# Fitting an antibody to the loops of a bacterial cupin

A surface built largely from loops asks a binder to satisfy exposed backbone, accommodate scattered charges and cover small nonpolar patches, all while competing with water. That was the problem posed by this site on a bacterial cupin type-2 domain-containing protein. Every structure and binding effect described here was predicted by computation, not measured.

Target sequence: MDVTNYFPGDEMNLIDLGDGIKRKVTAYSDNLMCVEVHFEEGAVGALHSHPHEQITYILSGRFEFNIGGTKKILSAGDSTYKQPNIEHGAVCLEPGVLLDIFTPSRADFL

Starting antibody Fv: VH: EVQLVESGGGLVQPKGSLKLSCATSGFTFSDHIMHWVRQAPGKDLEWVARIQVKSTNYATYYAASVKDRITISRDDSQSMLYLEMNSLRSEDTAMYYCVRNNNINDVAVLDFWGQGTTLTVSS VL: EIQMTQTTSSLSASLGDRVTISCRASQDVYRQVNWYQQQPDGAVKLLIYYTHRLHSGVPSRFSGSGSGTDYSLTITNLEQEDIATYFCQQEYDLPLTFGGGTKLEIK

Modelled complex:
Amino acid sequence: MDVTNYFPGDEMNLIDLGDGIKRKVTAYSDNLMCVEVHFEEGAVGALHSHPHEQITYILSGRFEFNIGGTKKILSAGDSTYKQPNIEHGAVCLEPGVLLDIFTPSRADFL
Amino acid sequence: EVQLVESGGGLVQPKGSLKLSCATSGFTFSDHIMHWVRQAPGKDLEWVARIQVKSTNYATYYAASVKDRITISRDDSQSMLYLEMNSLRSEDTAMYYCVRNNNINDVAVLDFWGQGTTLTVSS
Amino acid sequence: EIQMTQTTSSLSASLGDRVTISCRASQDVYRQVNWYQQQPDGAVKLLIYYTHRLHSGVPSRFSGSGSGTDYSLTITNLEQEDIATYFCQQEYDLPLTFGGGTKLEIK
Repeated sequence: MDVTNYFPGDEMNLIDLGDGIKRKVTAYSDNLMCVEVHFEEGAVGALHSHPHEQITYILSGRFEFNIGGTKKILSAGDSTYKQPNIEHGAVCLEPGVLLDIFTPSRADFL
Repeated sequence: EVQLVESGGGLVQPKGSLKLSCATSGFTFSDHIMHWVRQAPGKDLEWVARIQVKSTNYATYYAASVKDRITISRDDSQSMLYLEMNSLRSEDTAMYYCVRNNNINDVAVLDFWGQGTTLTVSS
Repeated sequence: EIQMTQTTSSLSASLGDRVTISCRASQDVYRQVNWYQQQPDGAVKLLIYYTHRLHSGVPSRFSGSGSGTDYSLTITNLEQEDIATYFCQQEYDLPLTFGGGTKLEIK
């Protein structure tokens, strides 16, 4: 199986998910995935859970995160960690971009 | 087929105790956040408690009305959800539902409800 | 905690009618509103989640809409099986909270 090491950003698709959210898978393997999620003001990453571990790094903007029922407002340079199957979501307070890192890969994004 | 079957309801004296059970089947129980929801006769549905999964050390959250008097717990090896209730009051009289949290198209939702079990606290 | 208000507690309509059931949240819940049907025997099932998404197996004559604090459930072409009580519920914050319900009767 060939391994892809380079993912030029202009070759990766920015997919419109509706409701003020767009998503771009930036790089991945079977066990690791990096995703940009672009939010308009007031757009909502709905509460959900999944078995994938997740780190989110805030590239820009300001967001209210709800992780396991605890809310916190975060901005550029801040990060979150989500355990497998913990319920989490986010509300975009100022337009911005999140960098989501999953292990294993979100096959449903491909 | 998904099934949630509550049991353990009945008539209890005030200040008494009771433990409700919910036997689950047809899904991977350990992957799901689980809830109890109750409805007093002629009243609104009231969320009671939530228990998360193993990765959060089974973190729990309770409605203020029942805090300190009830304990939600689960046994993943037996696919069972429990609600232990102490110091029972007349306002605890209700139908109690076992409820599954699920993710549908990446959105959390209470997607499956048991048929309920009735708890009556005598006056 | 977030209050969900259904001001109409009961509603009478004829077979084939269109009805709309309203639900108001005490604050923005960011479209995280679900709708449930409770049968007369007490059985509860999910109809609509995330404001407008139809749960599997639910007839397409059910639909949902809304944003901010104002949400609604619409049922078209009413059928006898639609006799039930309908609840909204917010999934934005704990404690989870439900509307008071709207009982639908066919006259």

Numbering runs sequentially along each chain. Antibody residues are labelled heavy or light, and all others belong to the target. Each step was made on, and compared with, the best design so far.

## Heavy Thr56→Gln

Heavy Thr56, in CDR-H2, rested against the target's Ile86. With glutamine there, the antibody was predicted to bind far more tightly, and the mutation was kept. Heavy Gln56 lay against Asn85 and Ile86 and hydrogen-bonded to the Pro84 backbone, while heavy Gln52 and heavy Ser55 gained hydrogen bonds to Asn85. The longer amide probably helped seat the whole loop. Light Glu91 also no longer sat close to the like-charged Glu87.

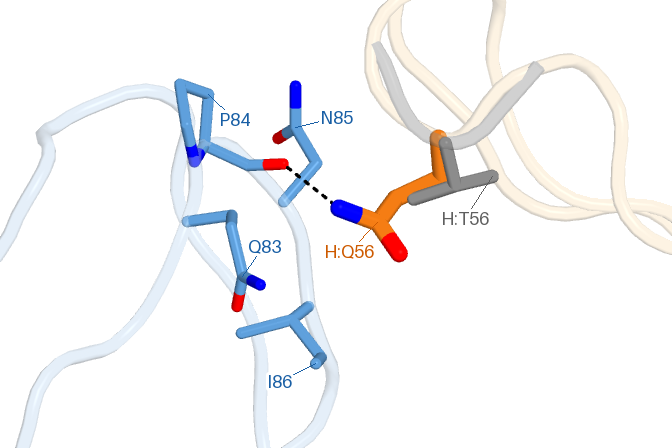
Heavy Thr56→Gln beside target Gln83 to Ile86, with the old binder laid onto the new pose; in the close-ups the old side chain is gray, the new one orange and target residues blue. Dashes in these pictures mark polar contacts in a single prediction; the text counts only contacts that most of the models share.

## Light Glu91→Phe

Light Glu91, in CDR-L3, only grazed Leu47. Phenylalanine was computed to be favorable and was carried forward. Its ring packed against Leu47, and heavy Gln52 gained a hydrogen bond to Glu87. A nonpolar ring presumably suited the leucine better than a carboxylate, which is costly to strip of water.

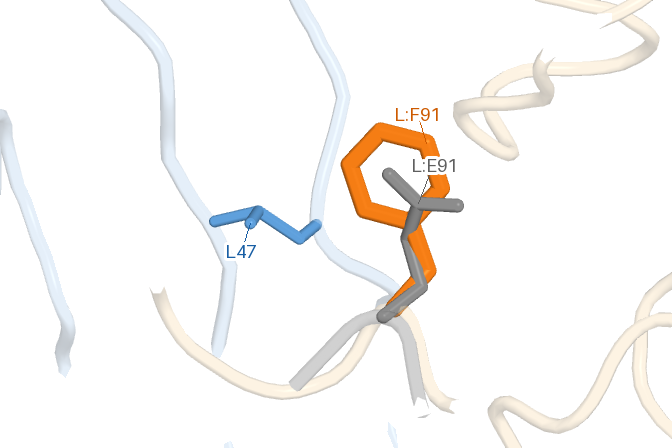
Light Glu91→Phe with target Leu47.

## Heavy Asn103→Asp and light Tyr30→Arg

Heavy Asn103, in CDR-H3, lay against His48 and Ser49, hydrogen-bonding to both the backbone and side chain of Ser49. Light Tyr30, in CDR-L1, covered Val44 and Val91. The double mutant was predicted to bind much worse and was dropped. The aspartate formed a salt bridge with Arg106, but lost the Ser49 bonds and approached the negative Asp108. The arginine kept Val44 but lost Val91. Either mutation could have been responsible.

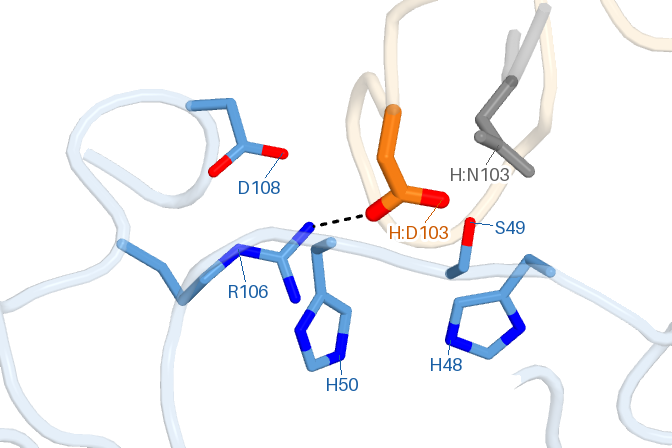
Heavy Asn103→Asp with target His48, Ser49, His50, Arg106 and Asp108.

## Heavy Asn101→Glu and light His52→Lys

Heavy Asn101, in CDR-H3, had no steady target contact, whereas light His52, in CDR-L2, touched and hydrogen-bonded to Asp19. Together the mutations were computed to be unfavorable, and neither was kept. The glutamate placed negative charge near Glu87, the lysine scarcely reached Asp19, and light Arg31 lost its salt bridge to that aspartate. Repulsion and lost pairing were both plausible causes.

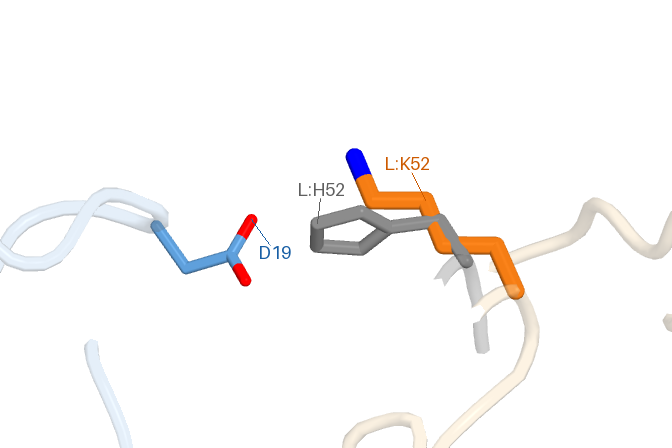
Light His52→Lys with target Asp19.

## Light Tyr92→His

Light Tyr92, in CDR-L3, hydrogen-bonded to Glu64. Histidine left predicted binding about the same, so tyrosine stayed. The smaller ring only brushed Leu47, Asn66, Lys71 and Val91, while light Phe91 gained contact with Ala46. The bond to Glu64 was apparently dispensable, or its loss was offset.

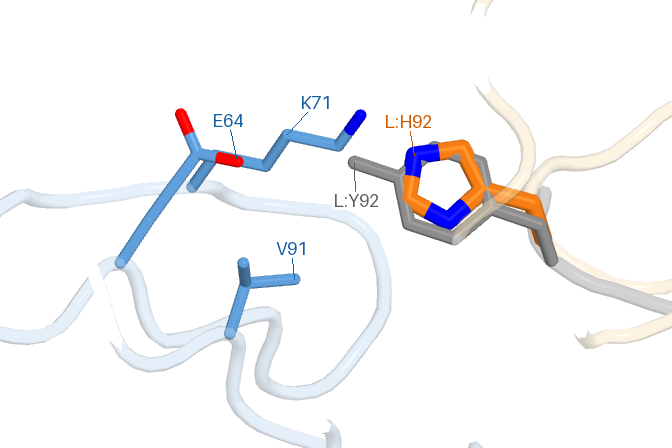
Light Tyr92→His with target Glu64, Lys71 and Val91.

## Heavy Asn103→His

This step changed heavy Asn103, the partner of His48 and Ser49, on its own. The variant was predicted to bind far more weakly and was discarded. Its position on the target could not be modelled reliably, so I could only suspect that a bulkier ring did not fit where the amide had.

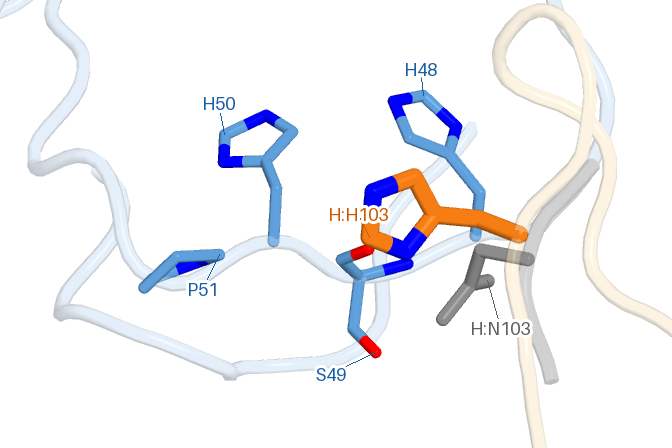
Heavy Asn103→His with target His48, Ser49, His50 and Pro51.

## Heavy Arg50→Thr

Heavy Arg50, in CDR-H2, formed a salt bridge with Glu87. Threonine was computed to be strongly unfavorable, and arginine was retained. No trustworthy pose emerged, but a short, neutral side chain would likely have left Glu87 without its countercharge.

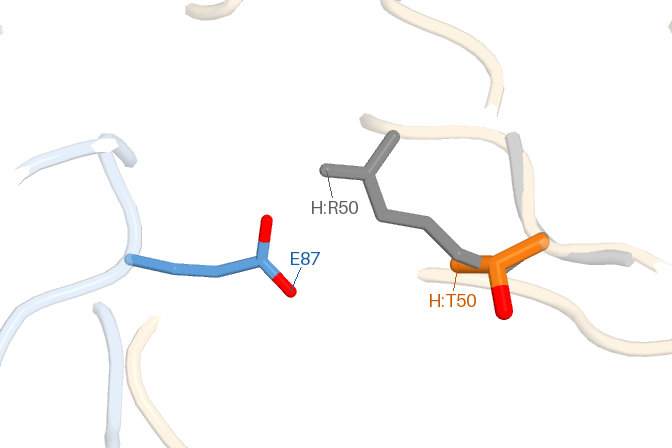
Heavy Arg50→Thr with target Glu87, the variant laid onto the earlier design's pose.

## Heavy Val107→Thr

Heavy Val107, in CDR-H3, sat against Ala46. The threonine variant was predicted to bind much worse and was set aside. Its pose was too uncertain to interpret. Threonine is shaped much like valine, so the cost may have come from putting a hydroxyl into a nonpolar contact.

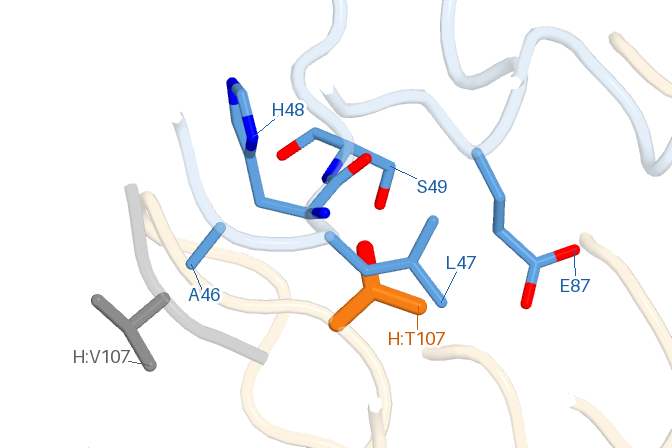
Heavy Val107→Thr with target Ala46 to Ser49 and Glu87, the variant laid onto the earlier design's pose.

## Heavy Asn101→Gln and light Asp93→Glu

Heavy Asn101 lacked a steady partner, while light Asp93, in CDR-L3, formed a salt bridge with Lys71. With each lengthened by a methylene, the design was predicted to bind better and became the best design so far. Light Glu93 preserved the bridge, and heavy Gln101 hydrogen-bonded to Glu87 as heavy Gln52 lost its bond there. A neutral donor plausibly suited that carboxylate, though the credit could not be divided between the mutations.

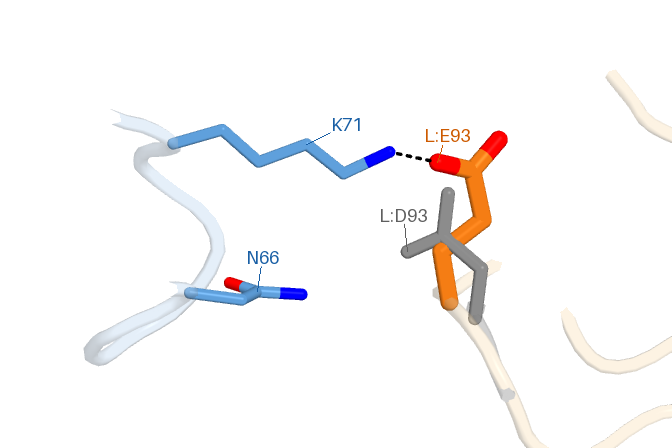
Light Asp93→Glu with target Asn66 and Lys71.

## Heavy Val107→Phe

Here the valine against Ala46 became a large aromatic residue. Binding was predicted to be weaker, and valine stayed. The ring still met Ala46, and light Arg53 gained a hydrogen bond to the Leu17 backbone, but bonds from heavy Asp106 to His48 and from light Tyr50 to Val44 disappeared. Taken with threonine, this suggested a spot for something both nonpolar and compact.

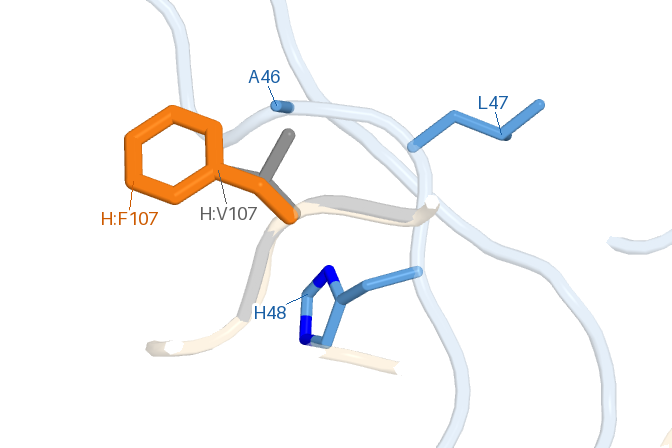
Heavy Val107→Phe with target Ala46, Leu47 and His48.

## Heavy Val53→Glu and light Tyr92→Val

Heavy Val53, in CDR-H2, packed against Asn85, and light Tyr92 lay along Lys71, hydrogen-bonding to it and to Glu64. The pair was computed to be highly unfavorable and was not kept. Both new side chains hardly touched the target, and neighboring CDR-H2 residues lost hydrogen bonds to the Pro84 and Asn85 backbone. Since histidine had been tolerated at light position 92, the loosened heavy loop was a reasonable suspect, but so was the missing ring.

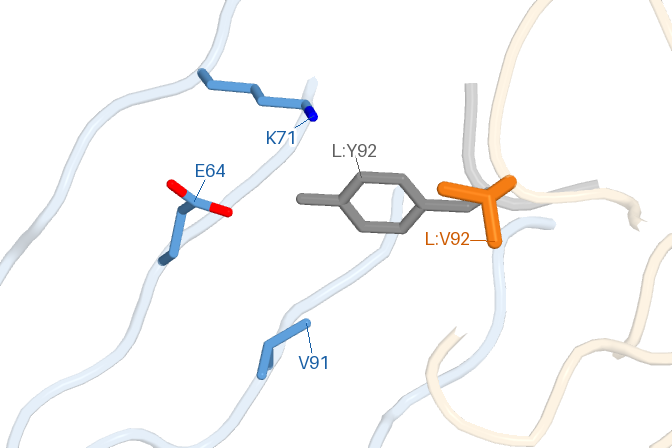
Light Tyr92→Val with target Glu64, Lys71 and Val91.

## Light Leu94→Phe

Light Leu94, in CDR-L3, made no consistent contact with the target. Phenylalanine was computed to be roughly neutral and was not adopted. The ring reached Glu87, but an aromatic surface probably had little to offer a carboxylate that already had polar partners.

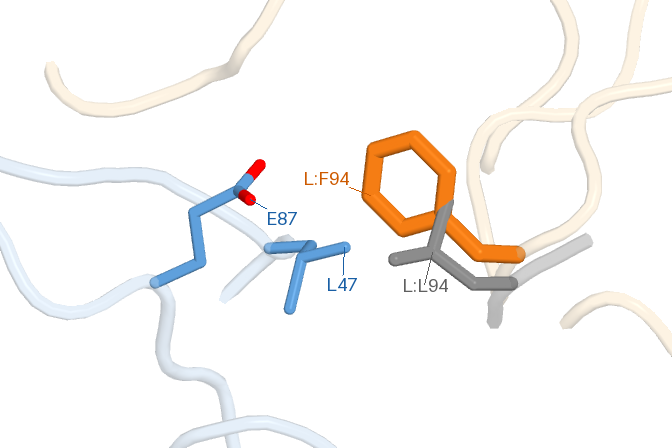
Light Leu94→Phe with target Leu47 and Glu87.

## Heavy Ser55→Phe and light Tyr92→Ile

Heavy Ser55, in CDR-H2, hydrogen-bonded to Asn85 and the Pro84 backbone, while light Tyr92 engaged Glu64 and Lys71. Predicted binding was far weaker with both replaced, so the pair was dropped. The phenylalanine lay against Pro84 and Asn85 without those bonds, and the isoleucine only skimmed Leu47 and Asn66. Both sites had lost polar interactions, and their effects could not be separated.

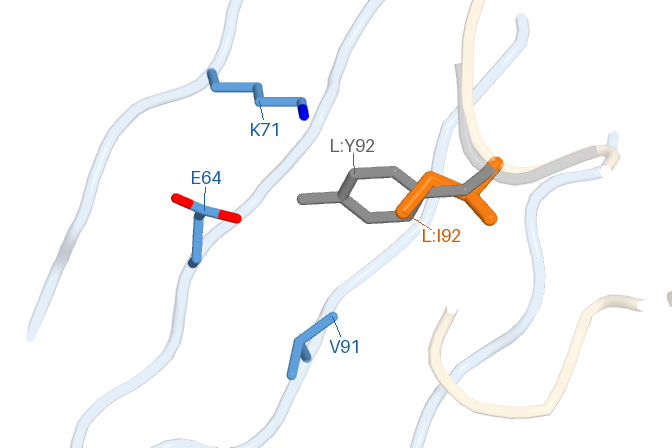
Light Tyr92→Ile with target Glu64, Lys71 and Val91.

## Heavy Arg50→Leu and heavy Gln101→His

Both original residues engaged Glu87, heavy Arg50 by a salt bridge and heavy Gln101 by a hydrogen bond. This variant was predicted to bind worse and went no further. Leucine found no steady partner and histidine made only glancing contact with Glu87, presumably leaving it unsatisfied. The contacts did not explain why this cost less than threonine alone at heavy position 50.

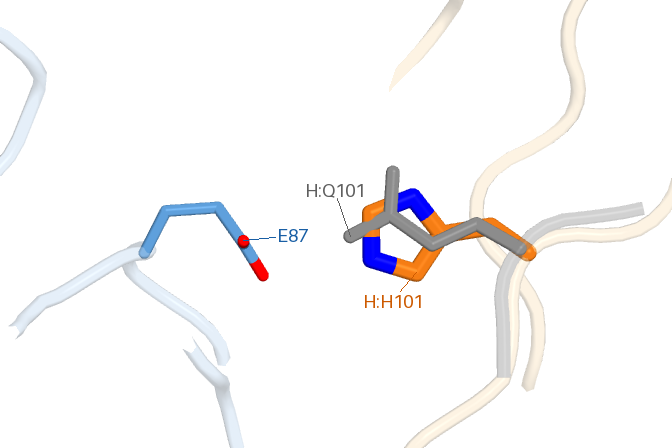
Heavy Gln101→His with target Glu87.

## Light Gln32→Tyr

Light Gln32, in CDR-L1, touched Ala46 and hydrogen-bonded to the Leu47 backbone. With tyrosine, the antibody was predicted to bind much more weakly, and glutamine remained. Yet tyrosine kept both interactions and added packing against Leu47, while light Arg31 gained a bond to the Asp19 backbone. The contacts did not account for the loss, and crowding was only a guess.

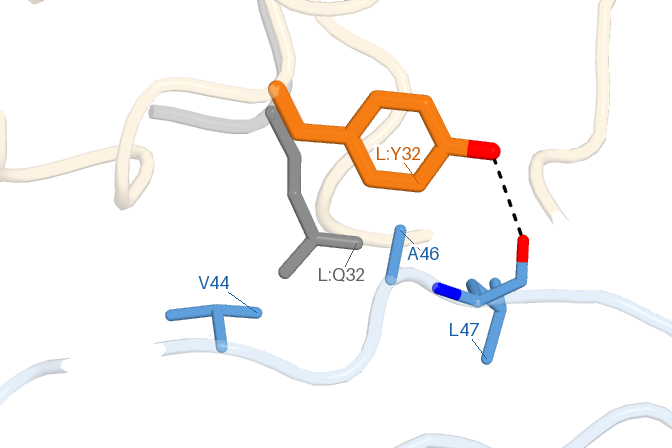
Light Gln32→Tyr with target Val44, Ala46 and Leu47.

## Light Tyr30→Met

Light Tyr30 covered Val44 and Val91. Methionine made essentially no difference to predicted binding, and tyrosine was left in place. The new side chain covered the same valines, suggesting that nonpolar surface mattered here more than the ring or its hydroxyl.

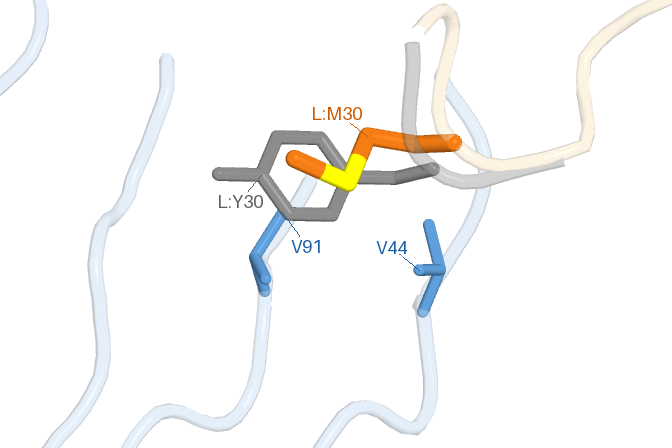
Light Tyr30→Met with target Val44 and Val91.

## Heavy Asp106→Ser

Heavy Asp106, in CDR-H3, packed against His48, made a backbone hydrogen bond with it and formed a salt bridge to Arg106, though it lay near Asp108. Serine was computed to be unfavorable and was rejected. Only the packing on His48 survived, so the lost polar interactions apparently outweighed any relief from repulsion.

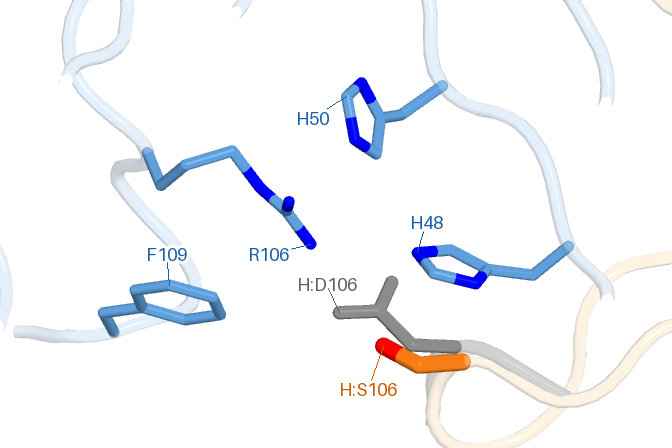
Heavy Asp106→Ser with target His48, His50, Arg106 and Phe109.

## Heavy Asn103→Thr

Heavy Asn103 lay against His48 and bonded to both the backbone and hydroxyl of Ser49. Threonine gave a design predicted to bind more weakly, so asparagine stayed. It kept His48 and the backbone bond but lost the bond to the hydroxyl, and light Tyr50 lost its bond to Val44. Considering aspartate and histidine too, the small neutral amide seemed the closest match for Ser49.

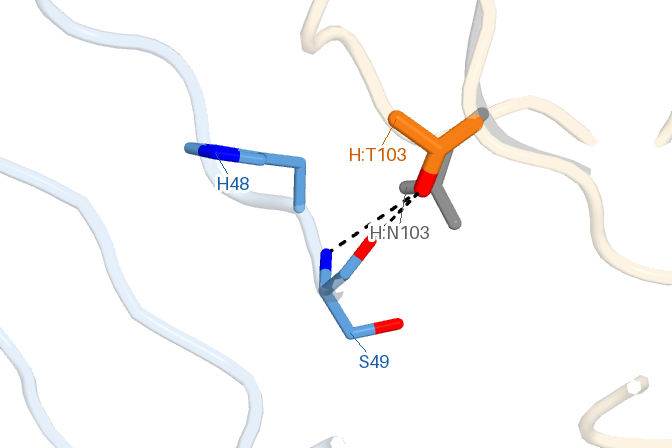
Heavy Asn103→Thr with target His48 and Ser49.

## The final design and what the target wants

The best design overall carried heavy Thr56→Gln, heavy Asn101→Gln, light Glu91→Phe and light Asp93→Glu. It was predicted to bind far more tightly than the start, with a confidently modelled interface.

Final sequence: VH: EVQLVESGGGLVQPKGSLKLSCATSGFTFSDHIMHWVRQAPGKDLEWVARIQVKSQNYATYYAASVKDRITISRDDSQSMLYLEMNSLRSEDTAMYYCVRQNNINDVAVLDFWGQGTTLTVSS VL: EIQMTQTTSSLSASLGDRVTISCRASQDVYRQVNWYQQQPDGAVKLLIYYTHRLHSGVPSRFSGSGSGTDYSLTITNLEQEDIATYFCQQFYELPLTFGGGTKLEIK

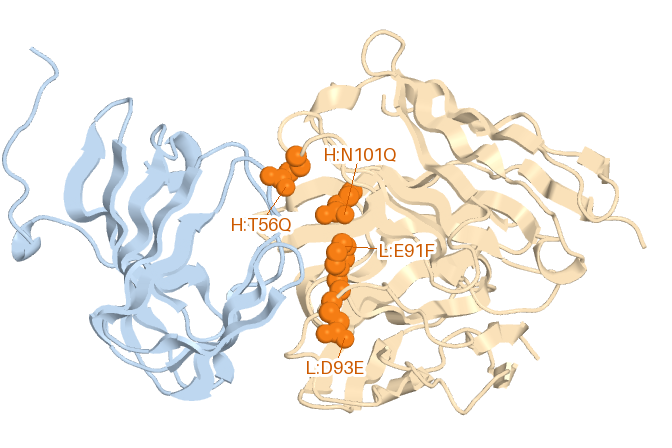
The final complex, with the target pale blue, the binder pale orange and side chains that differ from the start as orange spheres.

The predictions favored polar partners for the target's loops: heavy Gln56, supported by heavy Ser55, along Pro84 to Ile86, and heavy Asn103 at Ser49. They favored pairing heavy Arg50 with Glu87 and heavy Asp106 with Arg106. A glutamine at heavy 101 beside Glu87 and a glutamate at light 93 against Lys71 were supported only as a pair.

On the nonpolar patches, they favored compact heavy Val107 against Ala46 and light Phe91 against Leu47, with either tyrosine or methionine at light 30 over Val44 and Val91. Light 92 tolerated histidine, and light 94 tolerated phenylalanine.

They argued against a hydroxyl at heavy 107, against larger rings at heavy 103, heavy 107 and light 32, and against leaving Glu87 without a countercharge. Less firmly, because the mutations came in pairs, they disfavored new acids near Glu87 or Asp108 and branched aliphatic side chains at light 92.